Scientist: The starting design is an 89-residue minibinder against an ArsR family transcriptional regulator from Ligilactobacillus, possibly just one domain of that protein.

The target sequence is MTKEEKMEQIKLSFENLSQLFEVLSDQNRQHLIYTLFSLPCKSKGGVRVGEITEKTHLSRPAVSHHLKLLKQVGIVGMRKEGTKNFYYLETNTQQWHDLSELSQDIISLIQEINLGEEN

The starting binder is MEDFDVDSDVEDDRVWIYVFAENEVLMLYFSSEDEESAEEYAKNNPPLPFSSPYYIELEGEKTEVTLSDLSLSDLIEFLKDELREYLEQ

Co-folded model of the target and the binder:
């Protein structure tokens, strides 16, 4: 891949991941994601907002708002069982792979630039 | 169509209603007699139980109100109007 092709891929990756970056920038949302690792996953039925509120010590409207944002970007899934909402970490991890790829592309380009400048 | 997303949830004996716009959330909740009553309200959209206190919370500020004889749809429209007024400040 040429330097120019790698730069274009990095530009597209930033554009495609922009919403993910906005959602992940909040420390309370990071804390909420971390907390979900210890709570029932999708195959176990997911978790209620009340349990998340208790474990995170965040207010219920804050938790509900964070879950909405996390759901919109695909980090969190939700299912309804009648009148009840159950939340879980989404099992499709493609955007985490995309973030990892962006990081590797940036590292590779920086290394290539530094090697070229030393010559 | 409205700019606001609306969601509801029943947990224990409480009905929770959320109105989302931009980066804001307005929440209302009330307690029913039991979980079955809360589920019937959320499922069937009956008038609110009279004499039950209601709580509205915006930016962590909780206010107790009395909203008698509103349907679920009327309540949702009331909450949308409250959030719209707040955002216009």
């Amino acid at each position: 891949m040429t330097k120019e092709e790698k730069m274009e891929q990095i530009k597209l990756s930033f554009e495609n991941l922009s919403q993910l970056f906005e959602v992940l920038s909040d420390q309370n949302r990071q804390h909420l994601i971390y907390t979900l690792f210890s709570l029932p996953c999708k195959s176990k039925g997911g978790v209620r907002v009340g349990e998340i509120t208790e474990k995170t010590h965040l207010s219920r409207p804050a938790v509900s708002h964070h879950l909405k944002l996390l759901k919109q970007v695909g980090i969190v899934g939700m299912r309804k069982e009648g009148t009840k909402n159950f939340y879980y970490l989404e099992t499709n991890t493609q955007q985490w792979h995309d973030l990892s790829e962006l990081s590797q592309d940036i590292i590779s380009l920086i290394q290539e630039i530094n090697l070229g400048e030393e010559n | 169509m409205e700019d606001f997303d609306v969601d509801s949830d029943v947990e224990d004996d409480r009905v929770w209603i959320y109105v989302f716009a931009e980066n804001e959330v307005l929440m209302l909740y009330f307690s029913s007699e039991d979980e079955e009553s809360a589920e019937e309200y959320a499922k069937n959209n009956p008038p609110l139980p009279f004499s039950s206190p209601y709580y509205i919370e915006l930016e962590g500020e909780k206010t107790e109100v009395t909203l008698s004889d509103l349907s679920l749809s009327d309540l949702i429209e009331f909450l949308k109007d409250e959030l719209r007024e707040y955002l216009e400040q």

How does it sit?

Colleague: The structures and the changes in binding are all computed, and none is measured. The binder's first strand runs along the target's R48, K80, T83 and N85, making backbone hydrogen bonds, while its acidic side chains pair with arginines and lysines. Its second and third strands cover the helical stretch of the target from R60 to K68, and its first helix lies beside the target's T83 and K84. Each candidate is compared with the reference, the best design so far.

Scientist: The first edit is W16Y, in the binder's second strand, where the tryptophan rests against the target's R60. What happens?

Colleague: It is predicted to improve binding, so this candidate becomes the reference. Y16 still rests against R60. Either aromatic ring offers a flat face to an arginine; the smaller one may fit more comfortably, but the contacts don't show why.

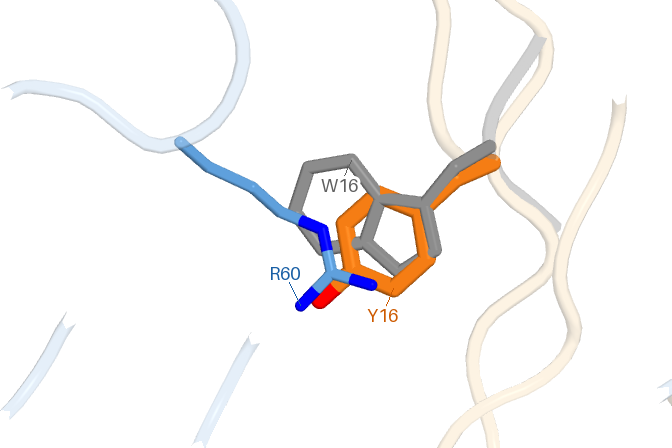
W16Y beside the target's R60, with the old side chain gray, the new one orange and target residues blue. The close-ups each come from a single predicted structure, whose polar contacts are dashed; some don't hold up in repeat predictions, and the text doesn't count them.

Scientist: What about Y16E with E35D? The tyrosine lies against the target's R60, and E35, in the binder's first helix, forms a salt bridge with the target's K84.

Colleague: The pair is predicted to impair binding severely, and no reliable bound arrangement emerges. A glutamate may be a poor substitute for a ring against R60, or the shorter aspartate may struggle to reach K84. The effects can't be separated.

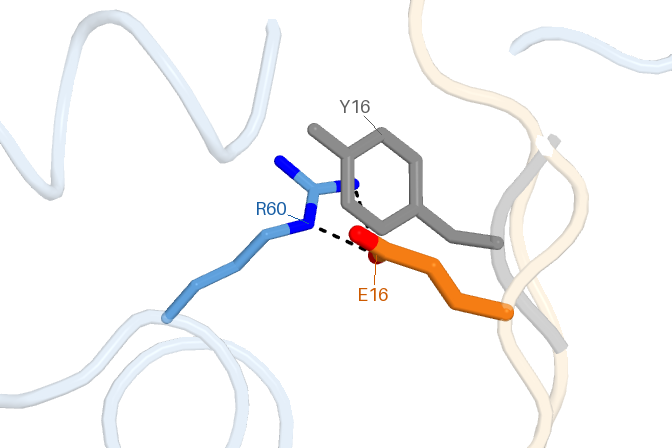
Y16E next to the target's R60.

Scientist: Take E11K. This first-strand glutamate touches the target's R48, hydrogen-bonds to the backbone of G50 and forms a salt bridge with R60.

Colleague: That edit alone is predicted to impair binding greatly, leaving the binder's placement uncertain. The likely cause is charge reversal: lysine puts a positive group between arginines and cannot accept the hydrogen bond.

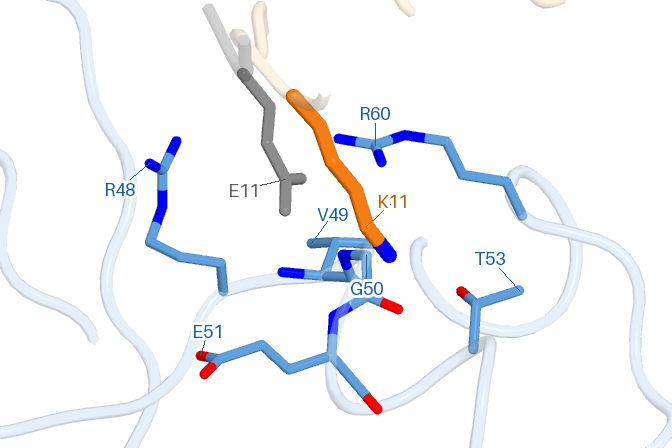
E11K laid onto the reference pose, near the target's R48, G50 and R60.

Scientist: How do F20Y and M27K fare together? F20, in the binder's second strand, covers the target's S64, H65 and K68, and M27, in the third, leans on R60 and P61.

Colleague: They are predicted to impair binding badly, and the model can't place the binder with confidence. Lysine could be repelled by R60 where methionine offers a neutral surface, and the tyrosine hydroxyl could crowd the helix. Either might be responsible.

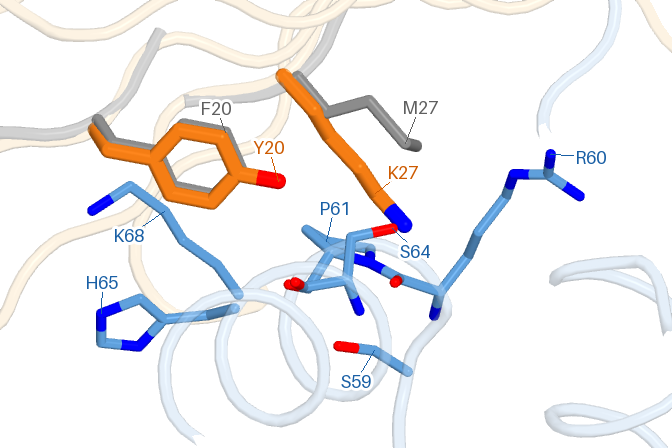
F20Y and M27K laid onto the reference pose, facing the target's R60, P61, S64, H65 and K68.

Scientist: And V10M? The backbone of this first-strand valine hydrogen-bonds to the target's R48 and T83, and the residue also nestles against T83.

Colleague: Here the edit is predicted to impair binding. M10 keeps those contacts and reaches the target's K84 too, but the binder's E39 loses its salt bridge with K84 and settles against T83. The longer side chain seems to disturb a neighboring charge pair, so extra contact need not be a gain.

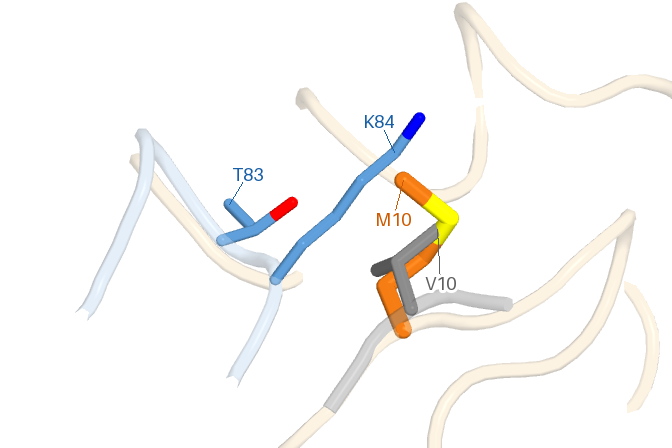
V10M beside the target's T83 and K84.

Scientist: Suppose F20Q comes with E35V. The binder's phenylalanine lies across the target's S64, H65 and K68, and the glutamate pairs with K84.

Colleague: That combination is predicted to impair binding sharply, with no trustworthy pose to inspect. Glutamine lacks the broad aromatic face and valine cannot form a salt bridge, so separate parts of the interface may suffer at once.

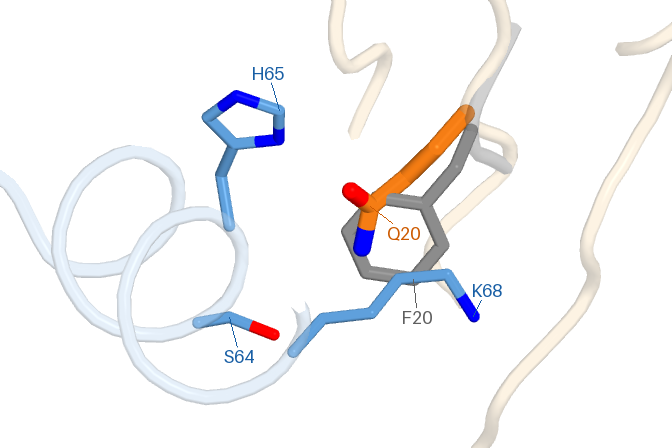
F20Q near the target's S64, H65 and K68.

Scientist: What of D9Y with N23S? D9, in the binder's first strand, forms salt bridges with the target's R48 and R60, and both touches N85 and hydrogen-bonds to its backbone. N23, in a loop, only grazes H65.

Colleague: Together they are predicted to impair binding heavily, and the pose becomes unreliable. I suspect D9Y, which puts a bulky neutral ring where a small acid joins the arginines, although N23S isn't tested alone.

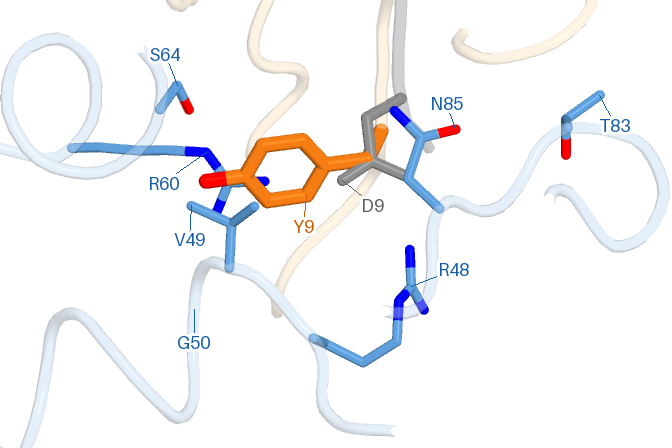
D9Y laid onto the reference pose, among the target's R48, R60 and N85.

Scientist: Consider F20V with E39D. F20 covers the target's S64, H65 and K68, while E39, in the binder's first helix, pairs with K84.

Colleague: This candidate is predicted to impair binding. V20 only brushes H65 and K68, and the binder's Y18 loses its hydrogen bond to S64. D39 keeps the salt bridge and adds a hydrogen bond to the target's T83. That points toward valine being too small to cover the helix, though it doesn't isolate the cause.

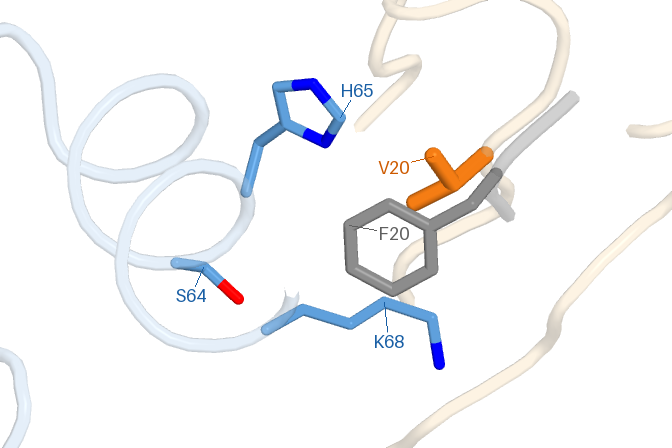
F20V opposite the target's S64, H65 and K68.

Scientist: What if E35Y and E39Q are combined? Both of these helix glutamates form salt bridges with the target's K84.

Colleague: Replacing them is predicted to impair binding. Y35 makes no consistent contact, and Q39 just skims the target's T83. The binder also loses the backbone hydrogen bond from S8 to K80 and the contact between A42 and T83. Without an acid to hold K84, this side of the interface appears to loosen.

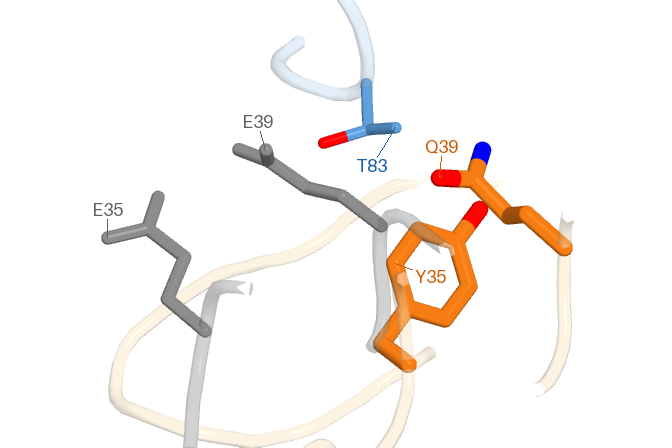
E39Q and E35Y near the target's T83, with the reference binder laid onto the new pose.

Scientist: Now E11K with Y16Q. The binder's E11 engages the target's R48, G50 and R60, and Y16 lies against R60.

Colleague: These edits are predicted to impair binding drastically, with no dependable placement. E11K does that by itself, so we learn little about glutamine at position 16.

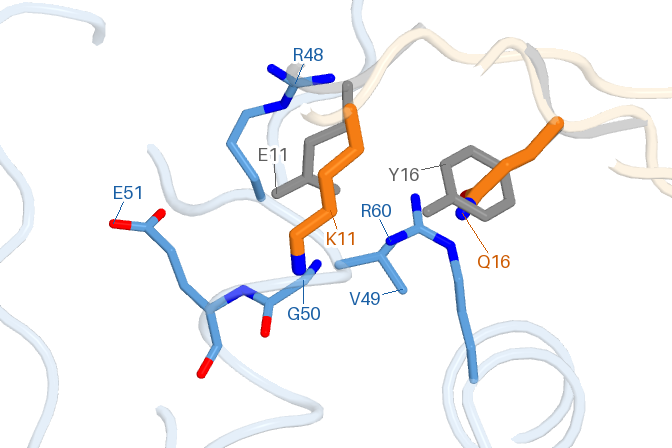
E11K and Y16Q laid onto the reference pose, around the target's R48, G50 and R60.

Scientist: How about Y18K with E22T? Y18, in the binder's second strand, hydrogen-bonds to the target's R60 and S64 and presses against S64. The loop residue E22 has only a glancing contact with H65.

Colleague: The candidate is predicted to impair binding markedly, and its pose is unresolved. Losing the tyrosine's ring and hydroxyl while bringing a positive charge near R60 is a plausible reason, but E22T may contribute.

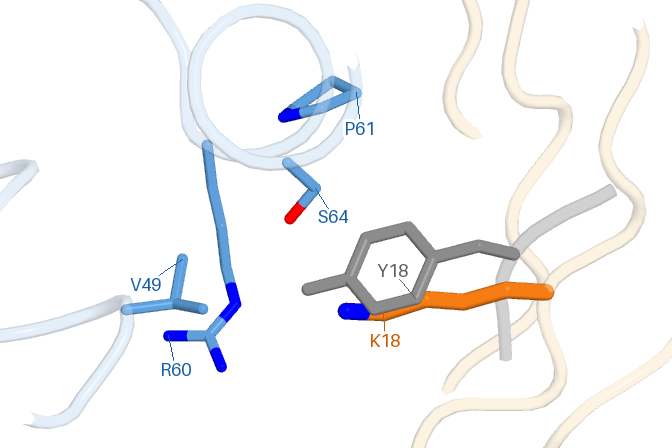
Y18K laid onto the reference pose, close to the target's R60, P61 and S64.

Scientist: And E11D with M27V? The binder's E11 reaches the target's R48, G50 and R60, and M27 rests on R60 and P61.

Colleague: The two are predicted to impair binding by a wide margin, and again no convincing complex forms. The charge is preserved, but both side chains get shorter. Reach may matter at either position or at both.

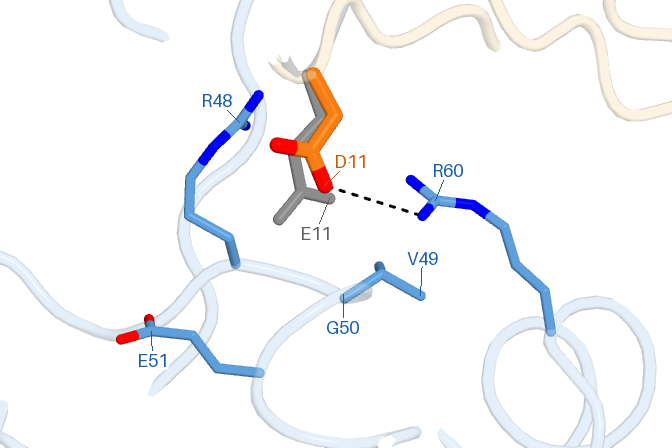
E11D near the target's R48, G50 and R60.

Scientist: What happens with E22K and Y54G? The binder's E22 grazes the target's H65, and Y54, in the fourth strand, has no lasting contact with the target.

Colleague: This pair is predicted to improve binding, and it joins W16Y in the reference. K22 still only grazes H65, and G54 makes no regular contact. The interface doesn't explain the gain, and neither edit can take the credit alone.

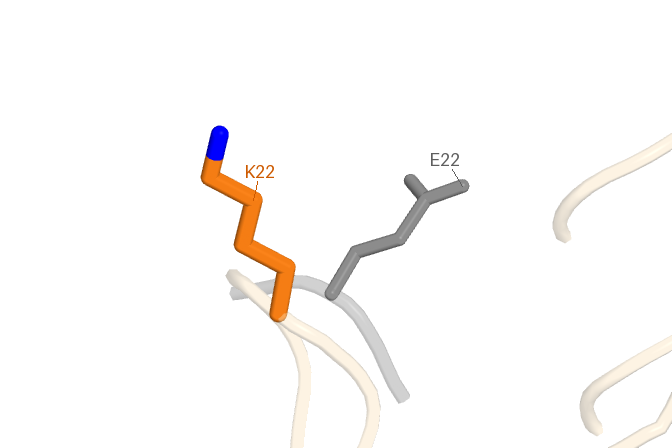
E22K, with no target residue close enough to be drawn.

Scientist: Then E2I with E33P? Both glutamates sit in binder loops, and neither contacts the target consistently.

Colleague: They are predicted to improve binding, and both are carried into the reference. The new residues make no consistent contact either. Proline might stiffen the loop before the first helix, but that is conjecture, and the contacts offer no explanation.

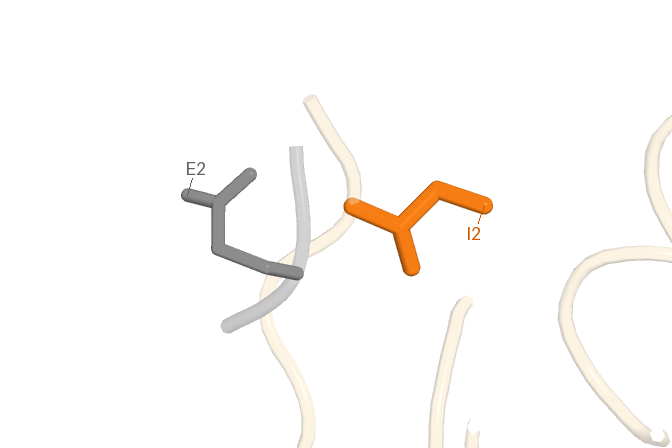
E2I, with no target residue near enough to show.

Scientist: What does D9A do alone? The aspartate pairs with the target's R48 and R60, touches N85 and hydrogen-bonds to its backbone.

Colleague: It is predicted to impair binding severely. A9 still touches N85, but the salt bridges and hydrogen bond vanish. The binder's Y18 also loses its hydrogen bonds to R60 and S64, while E11 gains one to the backbone of the target's V49. The aspartate probably helps position R60 for its other partners, which fits the D9Y candidate too.

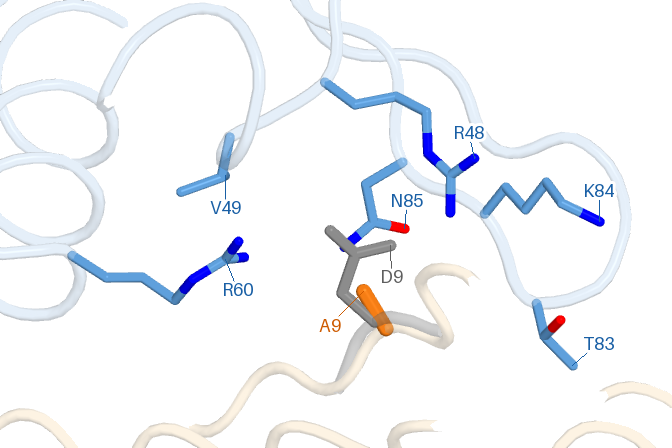
D9A among the target's R48, R60 and N85.

Scientist: How about A42V with K43E, in the binder's first helix? A42 sits against the target's T83, and K43 just brushes it.

Colleague: Binding is predicted to stay about the same, so the reference stands. V42, E43 and the binder's E39 all lie against T83, and E11 gains a salt bridge with the target's R48. This edge seems tolerant, but the added contacts bring no clear benefit.

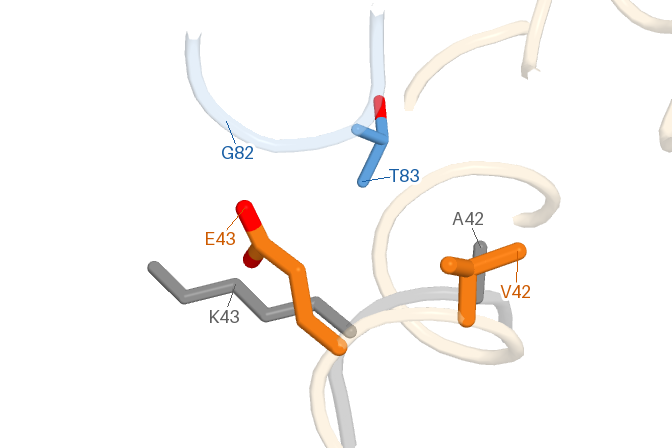
A42V and K43E beside the target's G82 and T83.

Scientist: Take S8T with A21L. The backbone of S8, in the binder's first strand, hydrogen-bonds to the target's K80 and N85. A21, in the second strand, makes no regular contact.

Colleague: The added bulk is predicted to impair binding. T8 retains the backbone bonds and L21 lightly touches the target's H65, but the binder's F20 loses contact with S64. One of the larger side chains may nudge the sheet out of its fit.

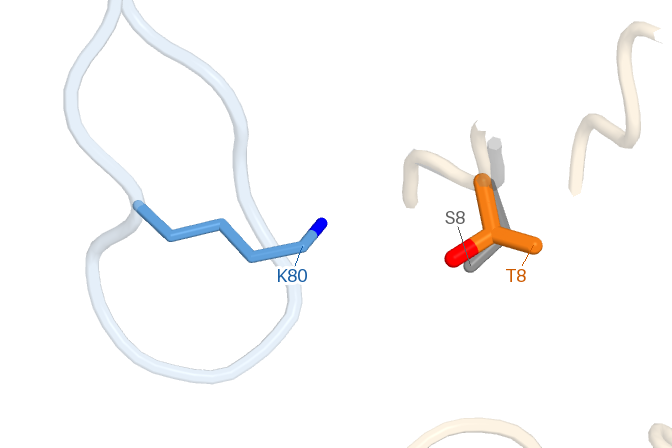
S8T next to the target's K80.

Scientist: And D7M with S71T? D7, in the binder's first strand, forms a salt bridge with the target's K80 and a hydrogen bond with N85. The loop residue S71 has no persistent contact.

Colleague: That candidate is predicted to impair binding. M7 merely skims the target's N85 and Y87, and T71 still makes no regular contact. Losing the aspartate's polar interactions is the likelier cause, though the edits aren't separated.

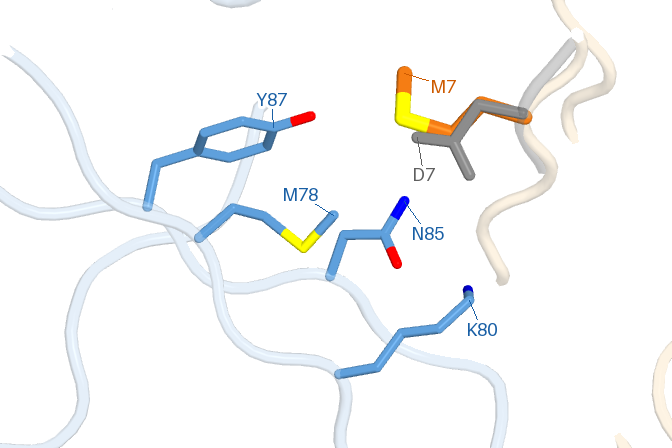
D7M near the target's M78, K80, N85 and Y87.

Scientist: Which design comes out best overall?

Colleague: The one carrying E2I, W16Y, E22K, E33P and Y54G. It is predicted to improve binding greatly over the start, with a confidently modelled interface and essentially the same contacts.

Its sequence is MIDFDVDSDVEDDRVYIYVFAKNEVLMLYFSSPDEESAEEYAKNNPPLPFSSPGYIELEGEKTEVTLSDLSLSDLIEFLKDELREYLEQ

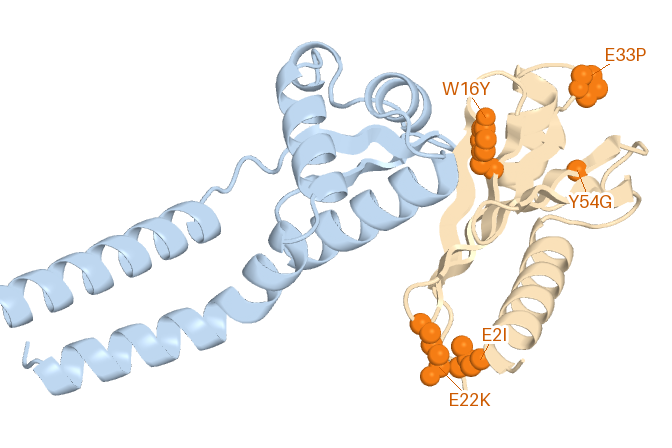
The whole final complex, with the target pale blue, the binder pale orange and side chains that differ from the start shown as orange spheres.

Scientist: So what does this target want from a binder?

Colleague: The predictions favor an acidic strand held against the target by backbone hydrogen bonds at binder positions 8 and 10. The clearest requirements are aspartate at 9 and glutamate at 11, facing the target's R48 and R60. Valine is preferred to methionine at 10, and tyrosine to tryptophan at 16.

With less certainty, because the edits come in pairs, they favor Y18, F20 and M27 over the target's helix, D7 against its K80, and acids at 35 and 39 for its K84. The binder's D5, V25 and E57 also contact the target but go untested.

They argue against positive charge near the target's R60, removing the acids that meet its basic residues, shrinking the side chains that cover its helix, and adding bulk at position 10. Positions with little or no target contact are worth varying, since predicted binding can improve there without any new contact.